# Tuning an antibody against a TRAM domain protein

The target was a TRAM domain-containing protein from Verrucomicrobiota, possibly just one domain of it.

Target sequence: MQRPKVDDQLTLLTDTGKAEALCAEVLDDPAVEDGIILKVLARGSFERGQQCWIEDEDGSKIGATVKGVEPKQTIDTEVTLSAVLPSE

Starting antibody Fv: VH: EVQLVQSGAEVKKPGDSLKISCKGSGYTFTDYPIGWVRQKPGKGLEWMGIIDPGNSDTRYSPSSLGQVSISVDKSISTAYLQWSSLKASDTAMYYCARLYYDESLGMFSPAFGYWGQGTLVTVSS VL: QSVLTQPPSVSAAPGQKVTISCSGSNSNIAVMGASWYQQLPETAPKLLIYENDERFSGIPDRFSGSKSGTSATLGITGLQTGDEADYYCGTRDPRKEVYVFGTGTKVTVL

Co-folded model of the target and the binder:
């Protein structure tokens, strides 16, 4: 999976289903080689520590951990995810 | 039965103030956001803004921000749309509309499931 | 300014099918999905479809919806004269925190 960019369409896959997500921010994780921190906008219930997959439009997946959950207005949630990009 | 009942038609002049209302019934008013949608003569639907009646958190479209005020009176289950100084370009049909809560998803859908009958506002010299 | 683009009009004979497209973006239809509204002459809009393809209560199954990427489609089969109306798609942009309606499509039954 390539590094996500702001405004990319992503899918979050959890044990209970999937959620469409808009990539809002991408940062390098300084503590982890090839690590990234994503902020995405999505609907649904998420919990800190939850494991999920991030799927891009090409169907490529990486594992991720929910690090933060912040409700934004009425129906959307800002979700902070940590993940490790695969080596090239 | 969810109902949204709006105040009656208004005929006004430029510079007049106006407050129109939308009374919700058949549901817990404070649990559901209410939006306002404008339709100018011969034109399409234009979202103006939305309020969460539980905490009065309000958002406006860019064209409505600073032009109108959205508020609620929880004690009478009523939402309001208010102008301090009407313009002729404010001539339109105004609808209130409530967000739909999808029980199967356990969350709100970004869809307006229930609509008031509309309030026609005519602003002319 | 977010805009959902629809064809201005479509038409067909009774019993035929029409489809109405709604063109959006990654920041709206792709992430939040689409809803569809019918506005009969001189009436308030009525919700037909939400979450791309879910029929609202009381809506007959000849109304259907779908989403593909950044676009949504409303289908009306078995077209009836009572279906002559304006149709709007709708969505949300979660970054701008706004709701958006499409430009509207007039359906005419020939």

The target site combined strand residues, including Asp7, Gln9, Leu22 and Leu41, with loop residues Arg43 and Lys72 through Asp76. Antibody residues are marked heavy or light, and unmarked residues belong to the target. Numbering is sequential along each chain.

All structures and outcomes were computed rather than measured, so every verdict on binding is a prediction. Each trial mutated the template, meaning the best design so far, and only mutations from higher-ranking trials were carried forward.

## Trial 1

Heavy F108D in CDR-H3 and light S27K in CDR-L1 ranked lower. Heavy Asp108 still touched Ile75 and added a backbone hydrogen bond to Arg43, while light Lys27 formed a salt bridge with Asp7. These gains do not explain the result, though placing a charge against nonpolar Ile75 may have been costly.

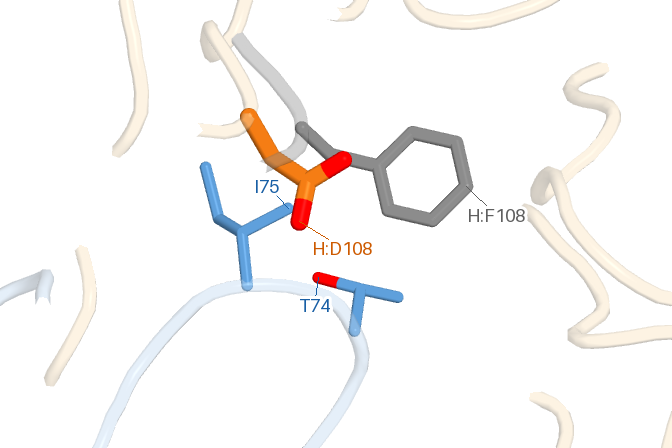
Heavy F108D, with the old side chain in gray, the new one in orange, and target Thr74 and Ile75 in blue. Dashes in these pictures mark polar contacts in a single prediction; the description keeps to bonds found in a majority of the models.

## Trial 2

With light A30G in CDR-L1 and light R92Y in CDR-L3, predicted binding was stronger, and both entered the template. Light Gly30 made a backbone hydrogen bond to Gln9. Light Tyr92 traded a salt bridge with Asp76 for a hydrogen bond to Gln73 and stayed against Ile75. Its ring and hydroxyl plausibly suited this partly nonpolar loop.

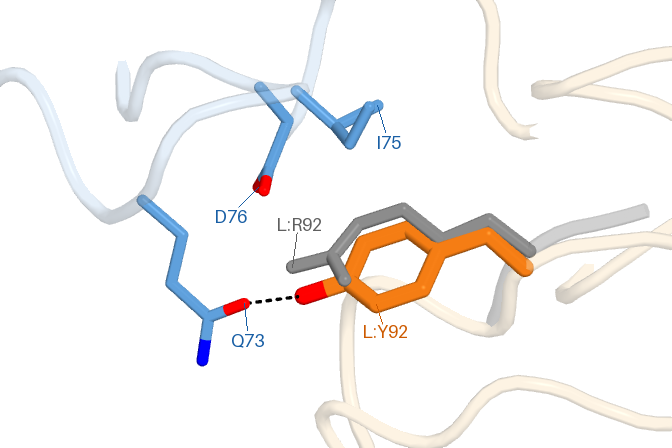
Light R92Y with target Gln73, Ile75 and Asp76.

## Trial 3

Heavy L99S in CDR-H3 and light V31G in CDR-L1 had a large negative predicted effect. Light Val31 had rested on Glu20, Ala21 and Leu22, whereas glycine offered only a backbone hydrogen bond to Gln9. Heavy Leu99 had merely grazed the target, so the lost valine packing seems the likelier cause.

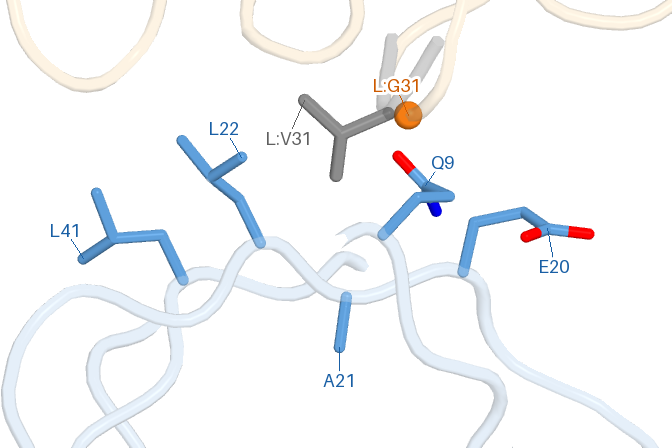
Light V31G with target Gln9, Glu20, Ala21 and Leu22.

## Trial 4

Light S27E and light E97Y ranked far lower. Light Glu27 kept the Leu22 contact but brought negative charge toward an acidic region. In CDR-L3, light Tyr97 still met Gln73 but lost the salt bridge to Lys72. Either change in charge could have contributed.

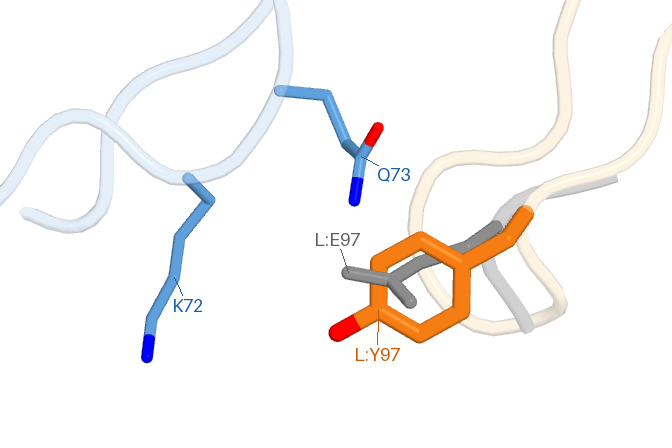
Light E97Y with target Lys72 and Gln73.

## Trial 5

Light P94L and light E97D, both in CDR-L3, left predicted binding about the same, and the template stood. Light Leu94 added contact with Leu22 but lost a backbone hydrogen bond to Lys72. Light Asp97 gave up the Lys72 salt bridge and sat near negatively charged Asp76. Extra packing may have offset these costs.

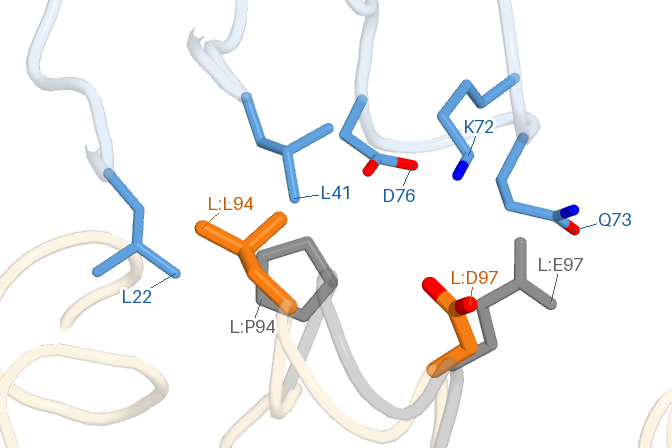
Light P94L and E97D with target Leu22, Leu41, Lys72 and Asp76.

## Trial 6

After heavy P110N in CDR-H3 and light G30K, predicted binding was much weaker. Heavy Pro110 had leaned on Ile75, which the polar asparagine scarcely reached. Light Lys30 lay against Gln9 without glycine's backbone hydrogen bond, and other heavy-chain contacts with Gln73 and Thr74 disappeared.

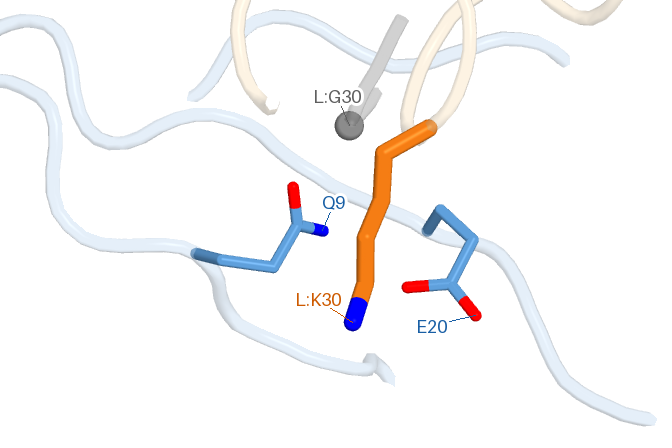
Light G30K with target Gln9 and Glu20.

## Trial 7

Light M32F in CDR-L1 and light P94A had a positive predicted effect and joined the template. Light Met32 had touched only Arg43, while phenylalanine spanned Arg43, Ile75 and Asp76. Light Ala94 kept Leu41 but let go of Lys72 and Asp76. The broad ring may have filled the space between the target loops better, although neither mutation was tested alone.

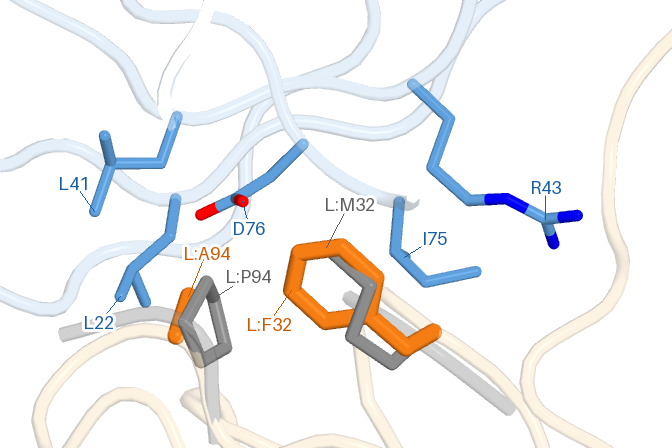
Light M32F and P94A with target Leu41, Arg43, Ile75 and Asp76.

## Trial 8

Heavy R59A in CDR-H2 and heavy F108Y ranked about level with the template and were not kept. Heavy Ala59 largely lost contact with Gln73, while heavy Tyr108 reproduced phenylalanine's contacts with Arg43 and Thr74. Neither the arginine nor the added hydroxyl appeared to matter much.

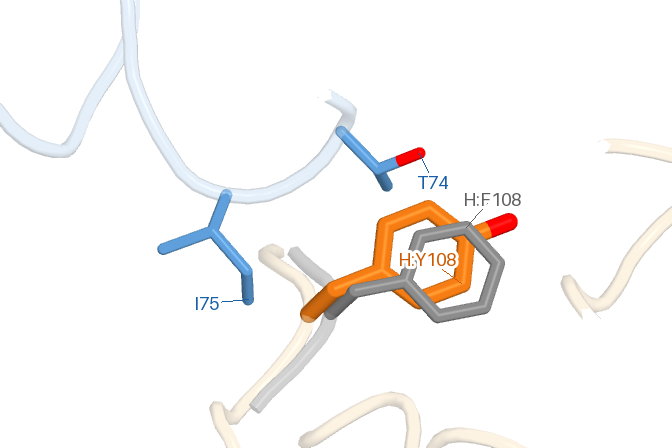
Heavy F108Y with target Thr74 and Ile75.

## Trial 9

Light G30V, V31I and E97D made predicted binding far weaker. Light Val30 lost the backbone hydrogen bond to Gln9, and light Ile31 exchanged Gln9 and Glu20 for Ala42. Light Asp97 retained the Lys72 salt bridge but approached Asp76. Added bulk may have unseated CDR-L1 from the strands.

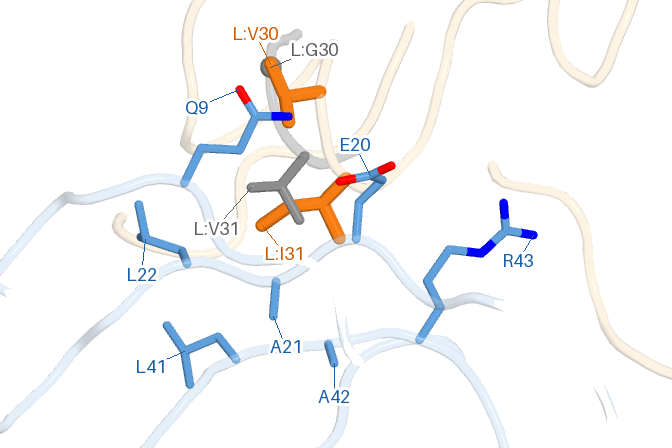
Light V31I and G30V with target Gln9, Glu20, Ala21, Leu22 and Ala42.

## Trial 10

Heavy S109G in CDR-H3, with light F32K and Y92N, ranked much lower. Heavy position 109 remained peripheral. Light Lys32 gained a salt bridge to Asp76 but lost Ile75, and light Asn92 hydrogen-bonded to Gln73 while losing the template tyrosine's bond to Asp76. Polar contacts apparently could not replace the two aromatic rings.

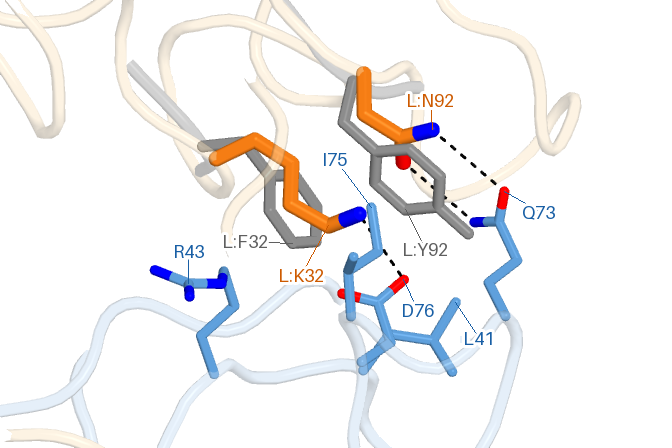
Light F32K and Y92N with target Arg43, Gln73, Ile75 and Asp76.

## Trial 11

For light S27I, G30K and F32D, the predicted effect was strongly negative. Light Ile27 lost Leu22, and light Lys30 touched Glu20 instead of bonding to Gln9. Light Asp32 made a backbone hydrogen bond to Arg43 but replaced the ring's packing with a probably repulsive charge near Asp76.

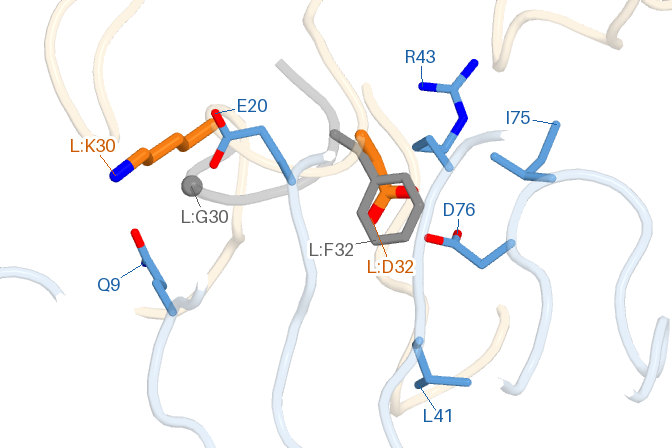
Light F32D and G30K with target Gln9, Glu20, Arg43 and Asp76.

## Trial 12

Heavy F108Y with light F56L and A94V weakened predicted binding. Heavy Tyr108 preserved the existing contacts, and light position 56 in CDR-L2 had no steady contact either way. Light Val94 reached beyond Leu41 to Leu22 and Asp76, but contacts elsewhere with Gln9, Arg43 and Thr74 were lost, perhaps because the branched side chain shifted the fit.

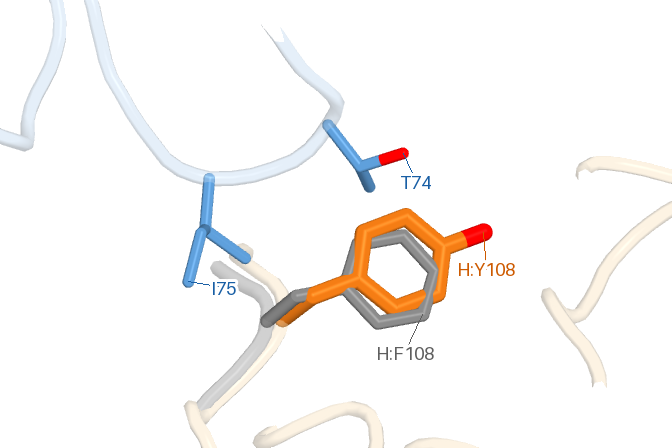
Heavy F108Y with target Thr74 and Ile75.

## Trial 13

Light F32Y and light E51F ranked far below the template. Light Tyr32 kept the ring's contacts and added a hydrogen bond to Asp76. In CDR-L2, light Phe51 only brushed Arg43, where glutamate had formed a salt bridge. Losing that charge pair is the most plausible explanation.

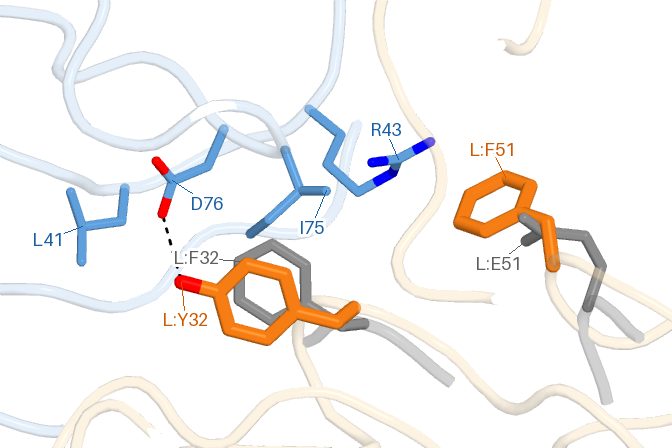
Light F32Y and E51F with target Arg43, Ile75 and Asp76.

## Trial 14

Light F32Q, E51D and A94Y had a large negative predicted effect. The replaced residues had engaged Leu41, Arg43, Ile75 and Asp76. The mutant could not be placed reliably on the target, so there were no new contacts to interpret.

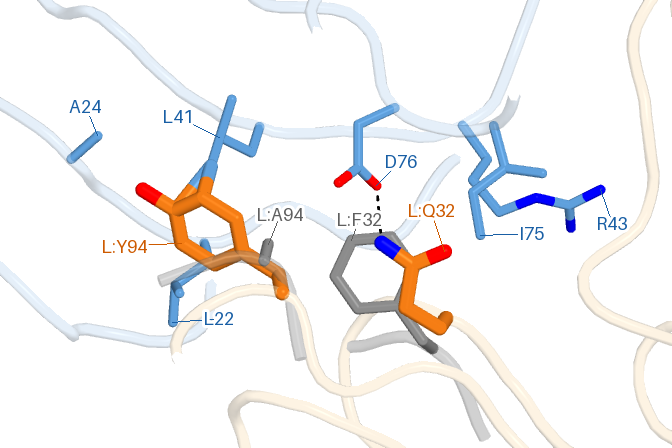
Light A94Y and F32Q with target Leu22, Leu41, Arg43, Ile75 and Asp76.

## Trial 15

With light Y92R and R95N in CDR-L3, predicted binding was much weaker. Light Arg92 formed a salt bridge with Asp76 but lost tyrosine's packing on Ile75. Light Asn95 reduced the Asp7 salt bridge to a hydrogen bond. Both losses may have mattered.

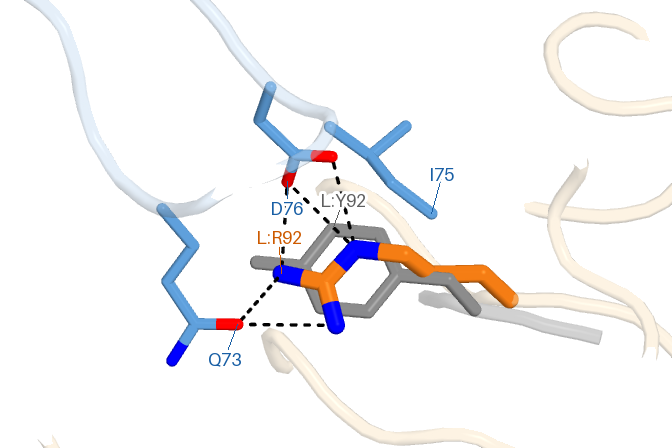
Light Y92R with target Gln73, Ile75 and Asp76.

## Trial 16

Light N26L in CDR-L1 and light A94R ranked far lower. Light Leu26 touched Gln9 but could not replace asparagine's hydrogen bond to the Asp7 backbone. Light Arg94 added Leu22 packing, a bond to the Leu41 backbone and an Asp76 salt bridge. Heavy-chain contacts with Thr74 and Ile75 were lost, however, possibly reflecting crowding.

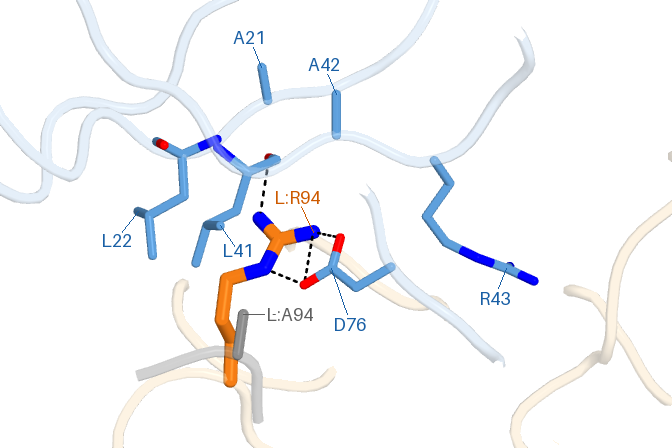
Light A94R with target Leu22, Leu41 and Asp76.

## Trial 17

Heavy D52F in CDR-H2, heavy M107Y in CDR-H3 and light G30A strengthened predicted binding and were kept. Heavy Phe52 lay against Gln73 and Thr74, where aspartate had made no lasting contact. Heavy Tyr107 extended methionine's Arg43 contact to Gly44, and light Ala30 preserved the backbone bond to Gln9. The new rings probably outweighed contacts lost by heavy Pro33, Arg59 and Leu99.

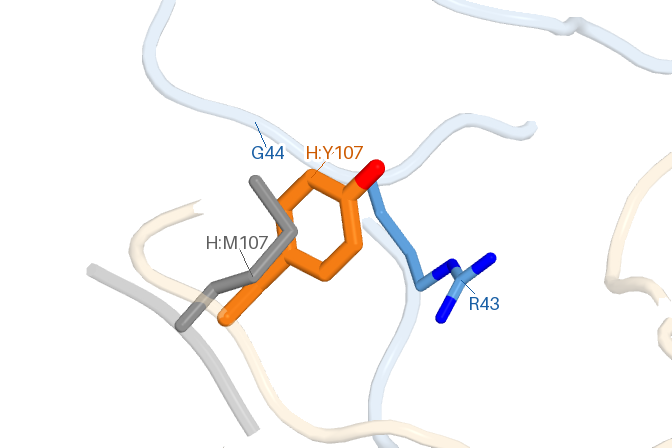
Heavy M107Y with target Arg43 and Gly44.

## The resulting design

Trial 17 gave the best design, which ranked far higher than the start and had a confidently predicted interface. It carried heavy D52F and M107Y and light M32F, R92Y and P94A, with light position 30 back at its original alanine.

Final sequence: VH: EVQLVQSGAEVKKPGDSLKISCKGSGYTFTDYPIGWVRQKPGKGLEWMGIIFPGNSDTRYSPSSLGQVSISVDKSISTAYLQWSSLKASDTAMYYCARLYYDESLGYFSPAFGYWGQGTLVTVSS VL: QSVLTQPPSVSAAPGQKVTISCSGSNSNIAVFGASWYQQLPETAPKLLIYENDERFSGIPDRFSGSKSGTSATLGITGLQTGDEADYYCGTYDARKEVYVFGTGTKVTVL

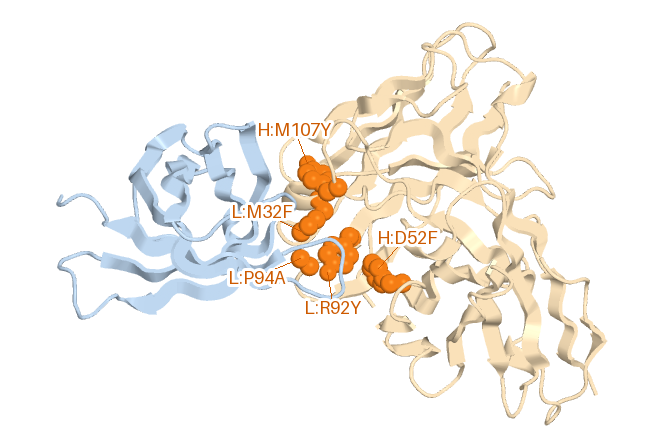
The final complex, with the target in pale blue, the antibody in pale orange and side chains that differ from the start as orange spheres.

## What this target wants from a binder

The predictions favored aromatic side chains against the target loops around Arg43 and Ile75: light Phe32 and Tyr92, and heavy Phe52 and Tyr107. Along the strands, they favored compact residues, with glycine or alanine at light 30, valine at light 31 and alanine at light 94. They also favored keeping light Glu51 paired with Arg43, and light Asn26 and Arg95 with Asp7. Because mutations came in groups, these individual preferences remain inferences.

Designs ranked lower when they put bulk at light 30, placed charge at light 32 or heavy 108, or removed the nonpolar side chain at light 31 or heavy 110. A new salt bridge was no guarantee of stronger predicted binding: every trial that added one to Asp7 or Asp76 ranked below its template.